Scientist: One phenylalanine stands out in this site. It sits on a target strand, with tyrosines and several basic residues around it. What are we working with?

Colleague: The target is a DUF4251 domain-containing protein from Weeksellaceae, and the phenylalanine is its F103. All of this, contacts and outcomes alike, is what a structure prediction model expects, and real binding may look different.

Scientist: Here are the two chains, numbered from their first residues.

Target: MNYFKHLFSLLFIFVAFNLFGQDFHTANIKVDYEQETGTLNISARTFTPHLEKAVGSDVGNKSGFENKLKAYVNDNVDVKINGKSLGTSYYGYQVNDKSTRIFFKYENISDINSIEVKASLLTDIFTDQQNIVTFDIKNKKNTIVLTNKNTVAKMSL

Starting minibinder, 63 residues: MDIYVFAKDDADDSTVFKAWDLARKAVKSGLLPDGEYTFIYEDDNSFSFYLDGETVYVEYEDN

The predicted pose of the binder on its target:
């Protein structure tokens, strides 16, 4: 009699569907290299309330949010290219109702043979945080999921 | 100088990088007085800056 198996399958689908429709502890990090200009662009999209909690400031706090954001990302983002650490290189941010993007820009990058991106954003406030890093470099794409136990995404070219 | 960036809708990453390029160039050129600026993305080619609650508009020209 398979009715209980179908019932469990329907319940699992319903539970999984609700889990995907709920608050996730995720961030999306895109790493894009403009070879003709020698520019590496990184954006990290976070949920705004999560970022506010980690930074310790409301995005509407005009006297302090960006300075605290800079300090926070300095501790949580680092880029290494061809074995050389280049630091955080914060460039700016942009706020929506639900999400805030953080931008990083590295100039004078003549070529990339290897890249390492440290991204421990929000792992200090959520033990289940997943930072999804997508590389798009020299027509190669790769996606790596980072956690509080593995905060460095690597790619060889 | 403090620059805050708000947008009503998502812009492409390349658009937001370009907006920050313009803001930083404007600050570096001395076109804007020191203060707290709020950048608001209006649409594909225009941005609004606020200085302490008053609008300082800087129209972007492509290229």
């Amino acid at each position: 009699m398979n009715y209980f198996k179908h019932l469990f399958s329907l319940l699992f689908i319903f539970v999984a569907f609700n889990l995907f429709g709920q608050d996730f502890h995720t961030a999306n990090i895109k790493v894009d290299y403009e070879q003709e200009t020698g520019t590496l662009n990184i954006s990290a999209r976070t949920f705004t309330p999560h970022l506010e909690k980690a930074v310790g400031s409301d995005v509407g706090n005009k006297s302090g949010f960006e300075n605290k954001l800079k300090a926070y990302v300095n501790d949580n983002v680092d880029v290494k290219i061809n074995g050389k650490s280049l630091g955080t290189s914060y460039y700016g941010y942009q706020v929506n109702d639900k999400s805030t993007r953080i931008f990083f820009k590295y100039e004078n990058i003549s070529d990339i043979n290897s890249i390492e991106v440290k991204a421990s954003l929000l792992t200090d406030i959520f033990t289940d945080q997943q930072n999804i890093v997508t590389f798009d470099i020299k027509n190669k794409k790769n996606t790596i999921v980072l956690t509080n136990k593995n905060t460095v995404a690597k790619m060889s070219l | 100088m403090d620059i805050y960036v708000f947008a009503k809708d998502d812009a492409d990453d390349s658009t937001v990088f370009k907006a920050w390029d313009l803001a930083r160039k404007a600050v570096k050129s001395g076109l804007l007085p020191d203060g707290e600026y709020t950048f608001i993305y209006e649409d594909d080619n225009s941005f609004s800056f606020y200085l302490d609650g008053e609008t300082v508009y800087v129209e972007y020209e492509d290229n």

Colleague: That starting design is the first reference. It has no confidently predicted pose, so its contacts can't be read yet.

Scientist: Take D13N+R24L, both on the binder's helix. Each removes a charge.

Colleague: This candidate scores below the reference, which stays. Neither design has a trustworthy pose, so the contacts can't say why.

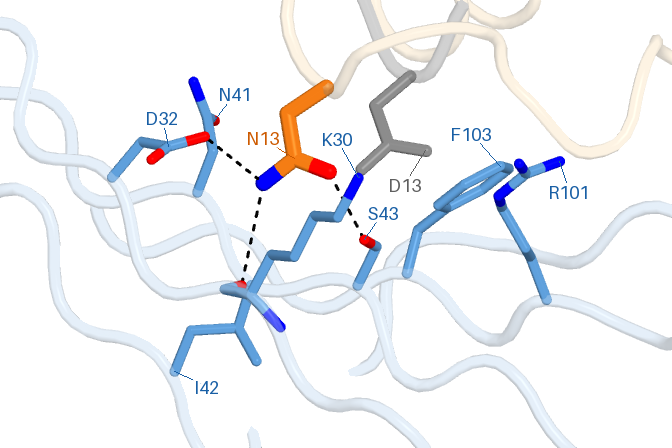
Close-up of D13N, with the old side chain in gray, the new one in orange, and target residues including K30, S43, R101 and F103 in blue. Here and below, any dashes link polar atoms that lie close in one sampled model; some don't hold up in repeat predictions, and the text doesn't count them.

Scientist: Y4Q+V16I? One swaps an aromatic for an amide on the first strand; the other slightly enlarges a helix side chain.

Colleague: It scores level with the reference, so nothing is carried forward. Again there is no reliable pose to interpret.

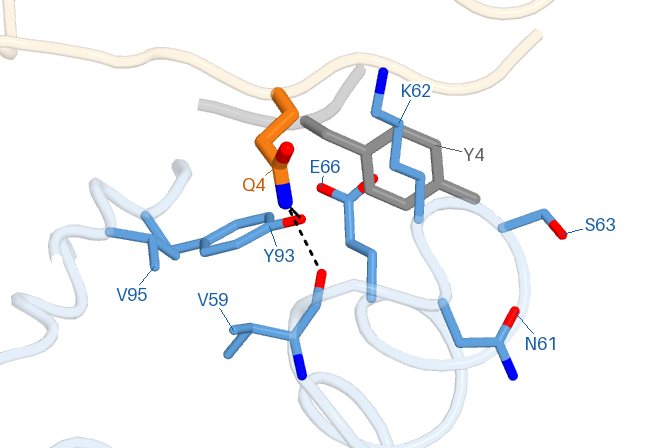
Close-up of Y4Q, with target residues including K62, S63, E66 and Y93.

Scientist: And I3Y+D10E, on the first strand and the loop after it?

Colleague: It underperforms in silico, and the reference holds. D10E keeps the negative charge and only lengthens the side chain, but without a dependable pose neither mutation can be blamed.

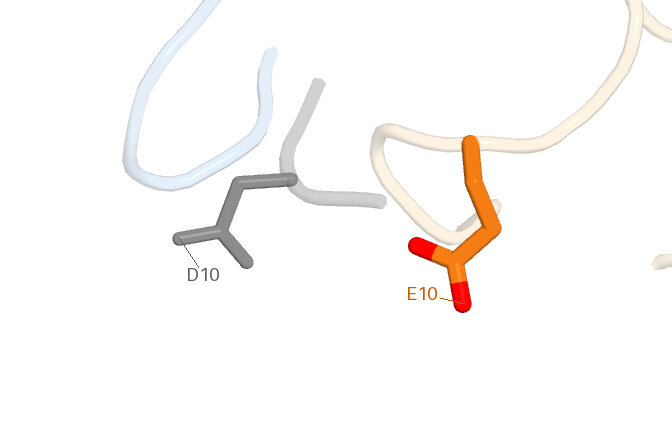
Close-up of D10E, with the old binder laid onto the new pose and no target residue close enough to be drawn.

Scientist: What about D13N again, this time as D13N+V16I?

Colleague: This one also scores below the reference, which is unchanged. D13N has now been in two weaker candidates, each time with a partner, and the pose is still unclear.

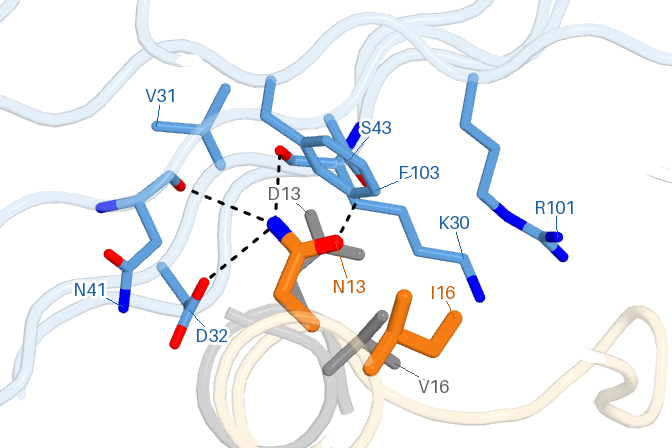
Close-up of D13N and V16I, with the old binder laid onto the new pose and target residues including K30, S43, R101 and F103.

Scientist: Next is A7L+W20F. That is a larger aliphatic side chain in the loop and a smaller aromatic on the helix.

Colleague: It outperforms the reference by a wide margin and replaces it. A confident pose appears, with the binder's L7 against the target's Q94, and F20 among Y91, G92, Y93 and F103. Phenylalanine probably suits that aromatic patch, but the mutations came together, so the gain can't be divided between them.

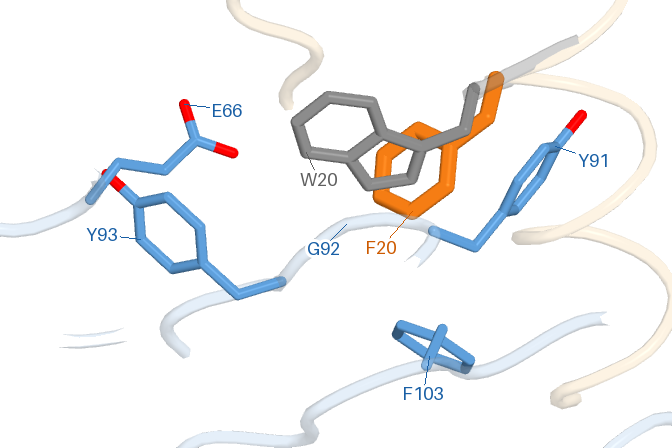
Close-up of W20F, with target residues E66, Y91, G92, Y93 and F103.

Scientist: From that new reference, F6M+D21E?

Colleague: It scores far below, so both are dropped. F6, on the first strand, had only slight contact with the target's K62 and Q94, and M6 has no lasting contact. E21 grazes Y91 just as D21 did. Such small changes don't account for so large a drop.

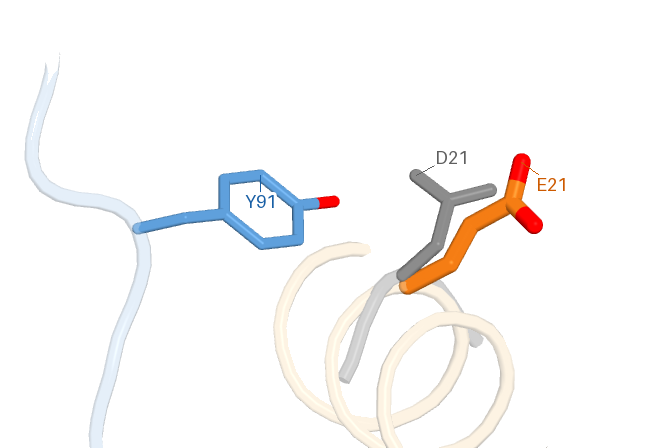
Close-up of D21E, with target residue Y91.

Scientist: Y4Q+E59R? The second reverses a charge on the binder's last strand.

Colleague: It underperforms heavily, and the reference stays. Y4 had lain against the target's K62, and E59 had formed a salt bridge with that same lysine. The confident pose is lost. A likely reason is that R59 would repel K62, though Y4Q may contribute.

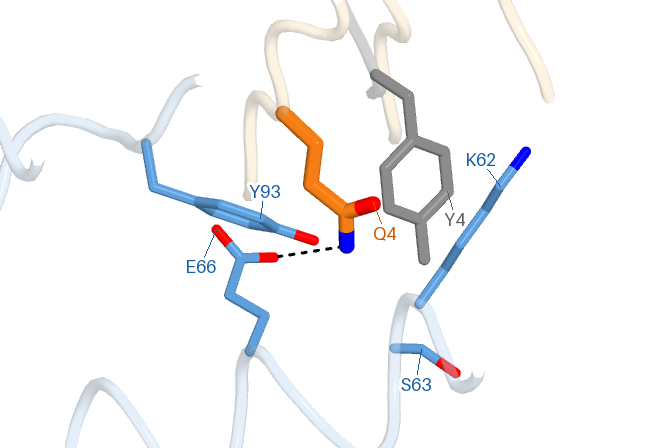
Close-up of Y4Q, with target residues K62, S63, E66 and Y93.

Scientist: Then L7Y+D9I, both in the loop?

Colleague: Far below the reference, which is kept. L7 had packed against Q94, while D9 only brushed N96. Neither contact can be read with confidence afterwards. Tyrosine may be too bulky for the place leucine fills, but D9I changed too.

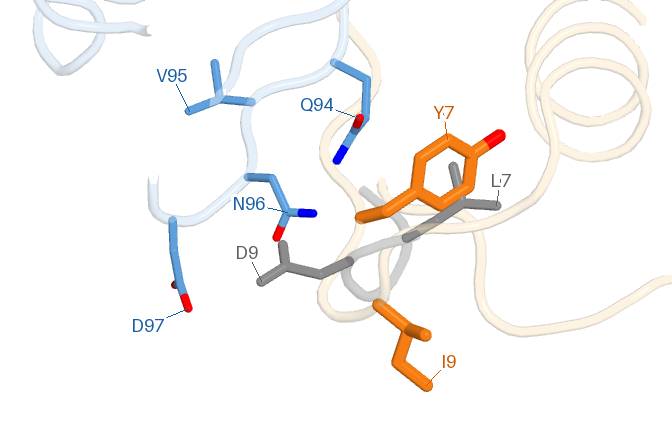
Close-up of L7Y and D9I, with target residues Q94, V95, N96 and D97.

Scientist: L7P+Y50D keeps position 7 in play and adds a charge on the third strand.

Colleague: That candidate also falls far short, so L7 and Y50 remain. Y50 had no steady contact with the target, whereas L7 had its packing on Q94. Proline is smaller and more rigid than leucine, which may cost that contact, but the pair doesn't separate the effects.

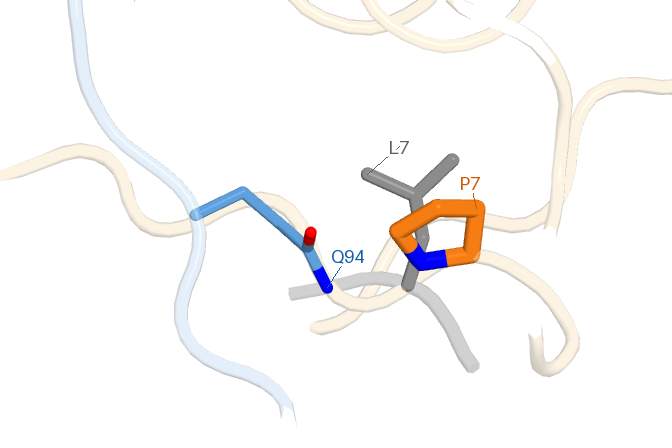
Close-up of L7P, with target residue Q94.

Scientist: How does F20V+E59K do?

Colleague: It scores far below the reference, and neither mutation is kept. F20 had covered Y91, G92, Y93 and F103, and E59 had paired with K62. Valine has no aromatic ring and less surface, and K59 would set like charges together. Either could plausibly hurt, and the pose is no longer confident.

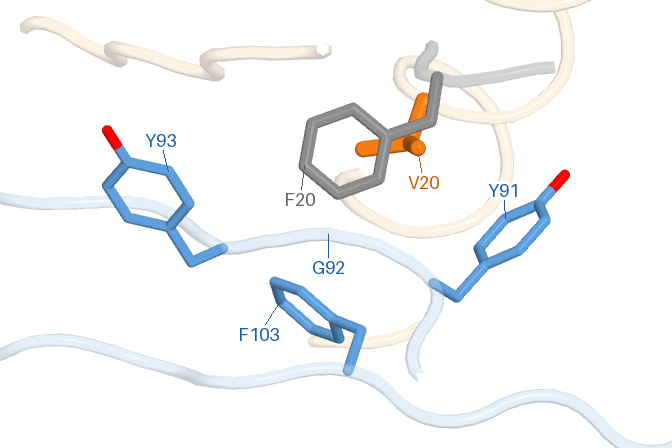
Close-up of F20V, with target residues Y91, G92, Y93 and F103.

Scientist: L7F+R24L?

Colleague: Much weaker in silico, so the reference is unchanged. Before, L7 packed on Q94 and the side chain of R24 hydrogen-bonded to the backbone of the target's Y91. Leucine can't form that hydrogen bond, which is one likely cost. The larger ring at position 7 may be another.

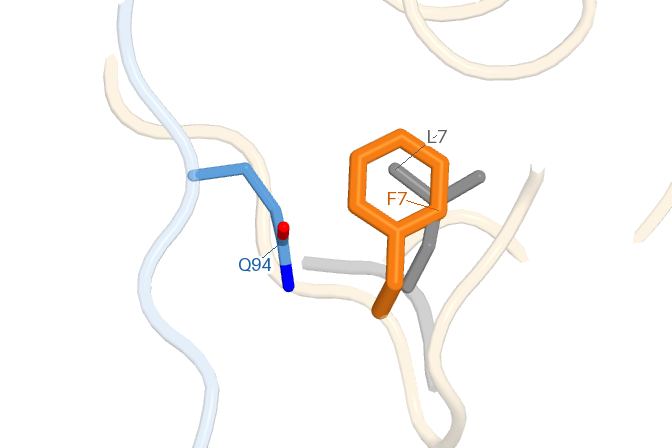
Close-up of L7F, with target residue Q94.

Scientist: F6M returns, now as F6M+V16I.

Colleague: It underperforms by a large margin and goes no further. M6 again lacks steady contact. I16 keeps V16's packing on F103 and adds Q94, yet L7 loses its own contact with Q94. Perhaps the bulkier isoleucine disturbs that neighborhood, but F6M could matter as well.

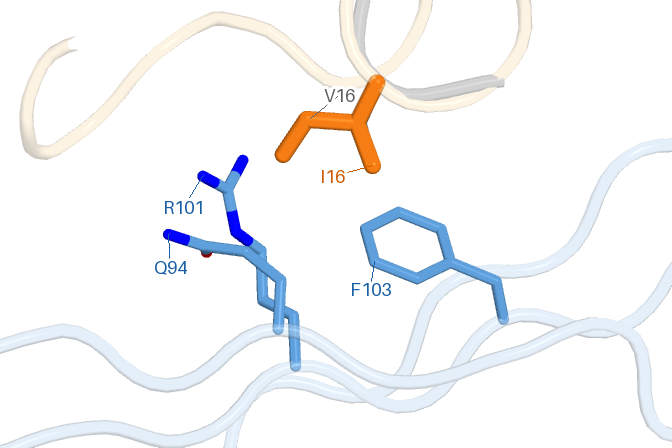
Close-up of V16I, with target residues Q94, R101 and F103.

Scientist: D9Q+D13V takes away two negative charges.

Colleague: It lands far below the reference, which keeps both aspartates. D13 had been busy, with a hydrogen bond to the target's S43, a salt bridge to R101 and packing on F103. D9 had barely met N96. Valine can't replace the charge or the hydrogen bond, a likely part of the loss.

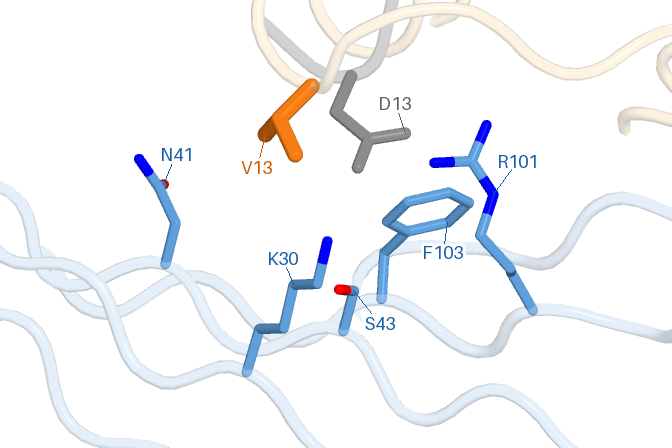
Close-up of D13V, with target residues K30, N41, S43, R101 and F103.

Scientist: F17W+F20V, on the helix?

Colleague: Far below again, and both phenylalanines stay. F17 had packed against N41, Y91, F103, F104 and K105, beside F20's patch. Tryptophan is still aromatic but larger, while valine gives up the ring. Both may fit less well, and the predictions don't say which matters more.

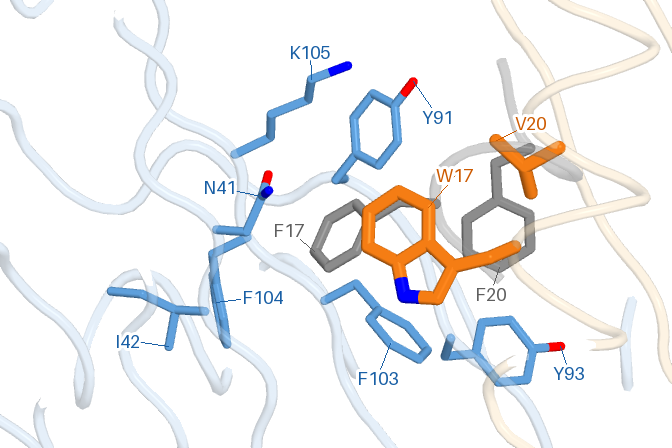
Close-up of F17W and F20V, with the variant laid onto the earlier design's pose and target residues including Y91, Y93, F103 and F104.

Scientist: And the smaller option, F17L+E59Q?

Colleague: It scores far below, leaving the reference in place. Leucine is hydrophobic but has no ring to offer Y91, F103 and F104. Glutamine is close to glutamate in size but neutral, so the salt bridge with K62 can't form. Those losses are plausible causes, though not separable.

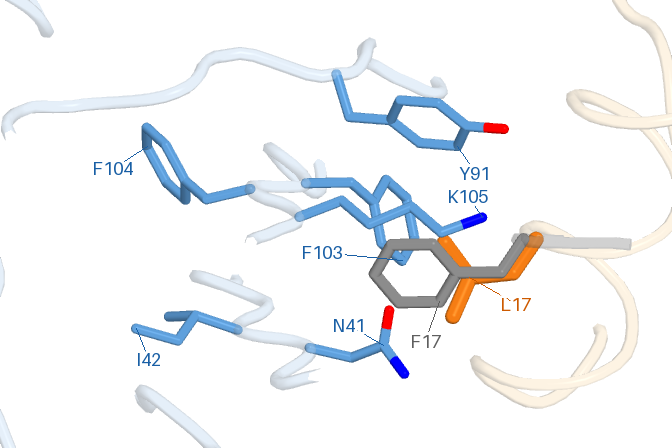
Close-up of F17L, with target residues N41, I42, Y91, F103, F104 and K105.

Scientist: F6Y+Y41P? The first adds a hydroxyl on the first strand; the second puts a proline on the second strand.

Colleague: This candidate outperforms the reference and takes its place. Where F6 had only slight contact with K62 and Q94, Y6 hydrogen-bonds to K62. The backbone of D9 also gains a hydrogen bond to N96. Position 41 has no steady target contact before or after. The added polar group at position 6 probably helps, but Y41P may contribute in a way the contacts don't show.

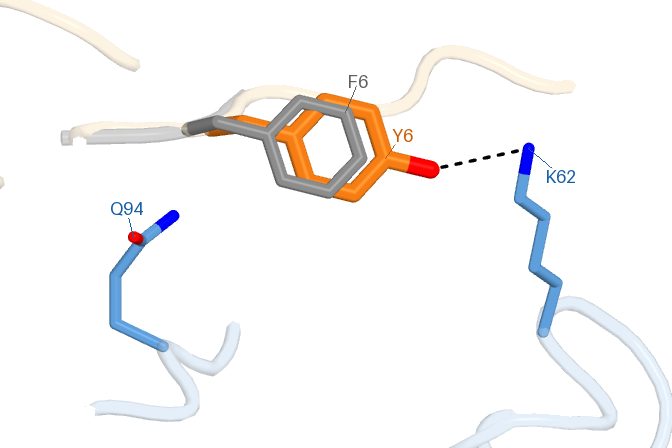
Close-up of F6Y, with target residues K62 and Q94.

Scientist: Now K25E+E54N, on the helix and the last strand.

Colleague: It scores far below the new reference, so neither is kept. Neither position has steady contact with the target in either design. Elsewhere, D13 gains a salt bridge with K30 and R24 packs on Y91, while the D9 backbone loses its bond to N96. That mixed exchange doesn't explain the size of the fall.

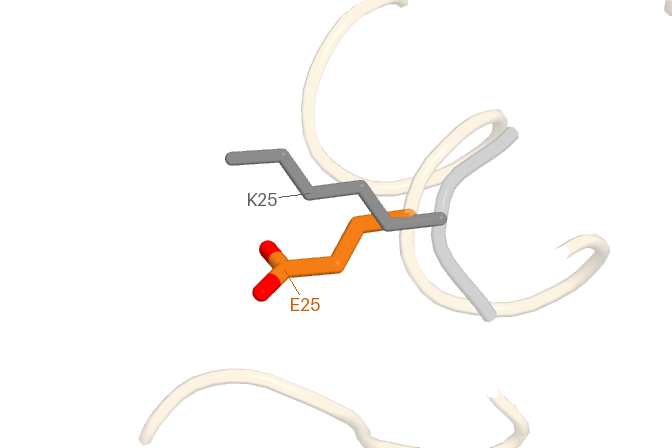
Close-up of K25E, with no target residue close enough to be drawn.

Scientist: D13Y+F20Y?

Colleague: Far below, and the reference stands. D13 had its links to S43, R101 and F103, and F20 now reached Q94 as well as Y91, G92, Y93 and F103. Y13 lacks the negative charge that pairs with R101. Y20 keeps a ring but adds a polar hydroxyl, perhaps unwelcome in that packed patch. The two effects can't be split.

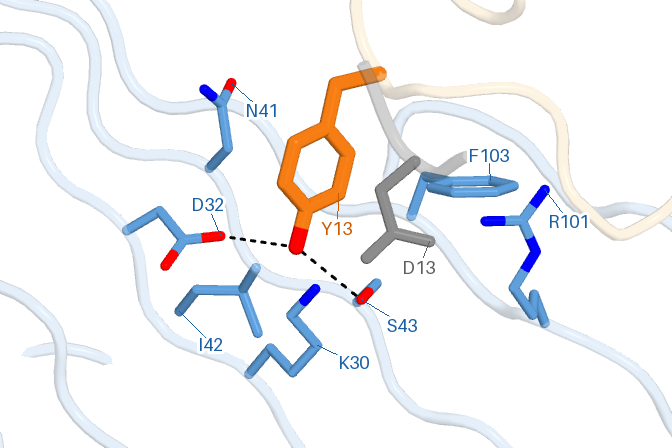
Close-up of D13Y, with target residues including K30, S43, R101 and F103.

Scientist: So which design comes out best overall?

Colleague: The one carrying A7L+W20F and then F6Y+Y41P. It scores far above the starting design, with a confident predicted interface.

Final design: MDIYVYLKDDADDSTVFKAFDLARKAVKSGLLPDGEYTFIPEDDNSFSFYLDGETVYVEYEDN

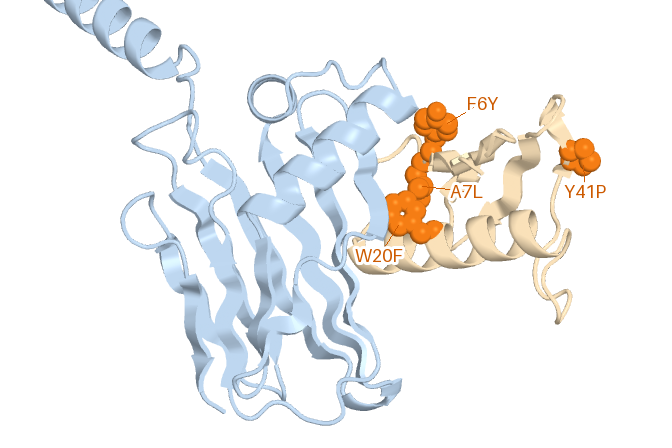
The whole final complex, with the target in pale blue, the binder in pale orange, and side chains that differ from the start as orange spheres.

Scientist: What does this target want from a binder, then?

Colleague: The predictions favor phenylalanine at 17 and 20, set against the target's Y91 and F103. Every replacement tried there, whether larger, smaller or more polar, came in a much weaker candidate. They also favor acids facing the basic residues: D13 toward R101, D10 toward R45 and R101, and E59 toward K62. Neutral or positive replacements at 13 and 59 always came with lower scores.

Scientist: And the binder's first strand and loop?

Colleague: Tyrosines at 4 and 6 both meet K62, and leucine at 7 suits Q94 better than the tyrosine, proline or phenylalanine tried, as far as paired mutations can show. On the helix, R24 is worth keeping for its hydrogen bond to the Y91 backbone, and V16 for its packing on F103.

Scientist: What should be avoided?

Colleague: Positive charge near K62, lost acids near R101, and reshaped side chains in the aromatic patch. Positions without target contact aren't automatically free to change either, as K25E+E54N suggests. Since every candidate carried two mutations, each of these preferences would be firmer if tested alone.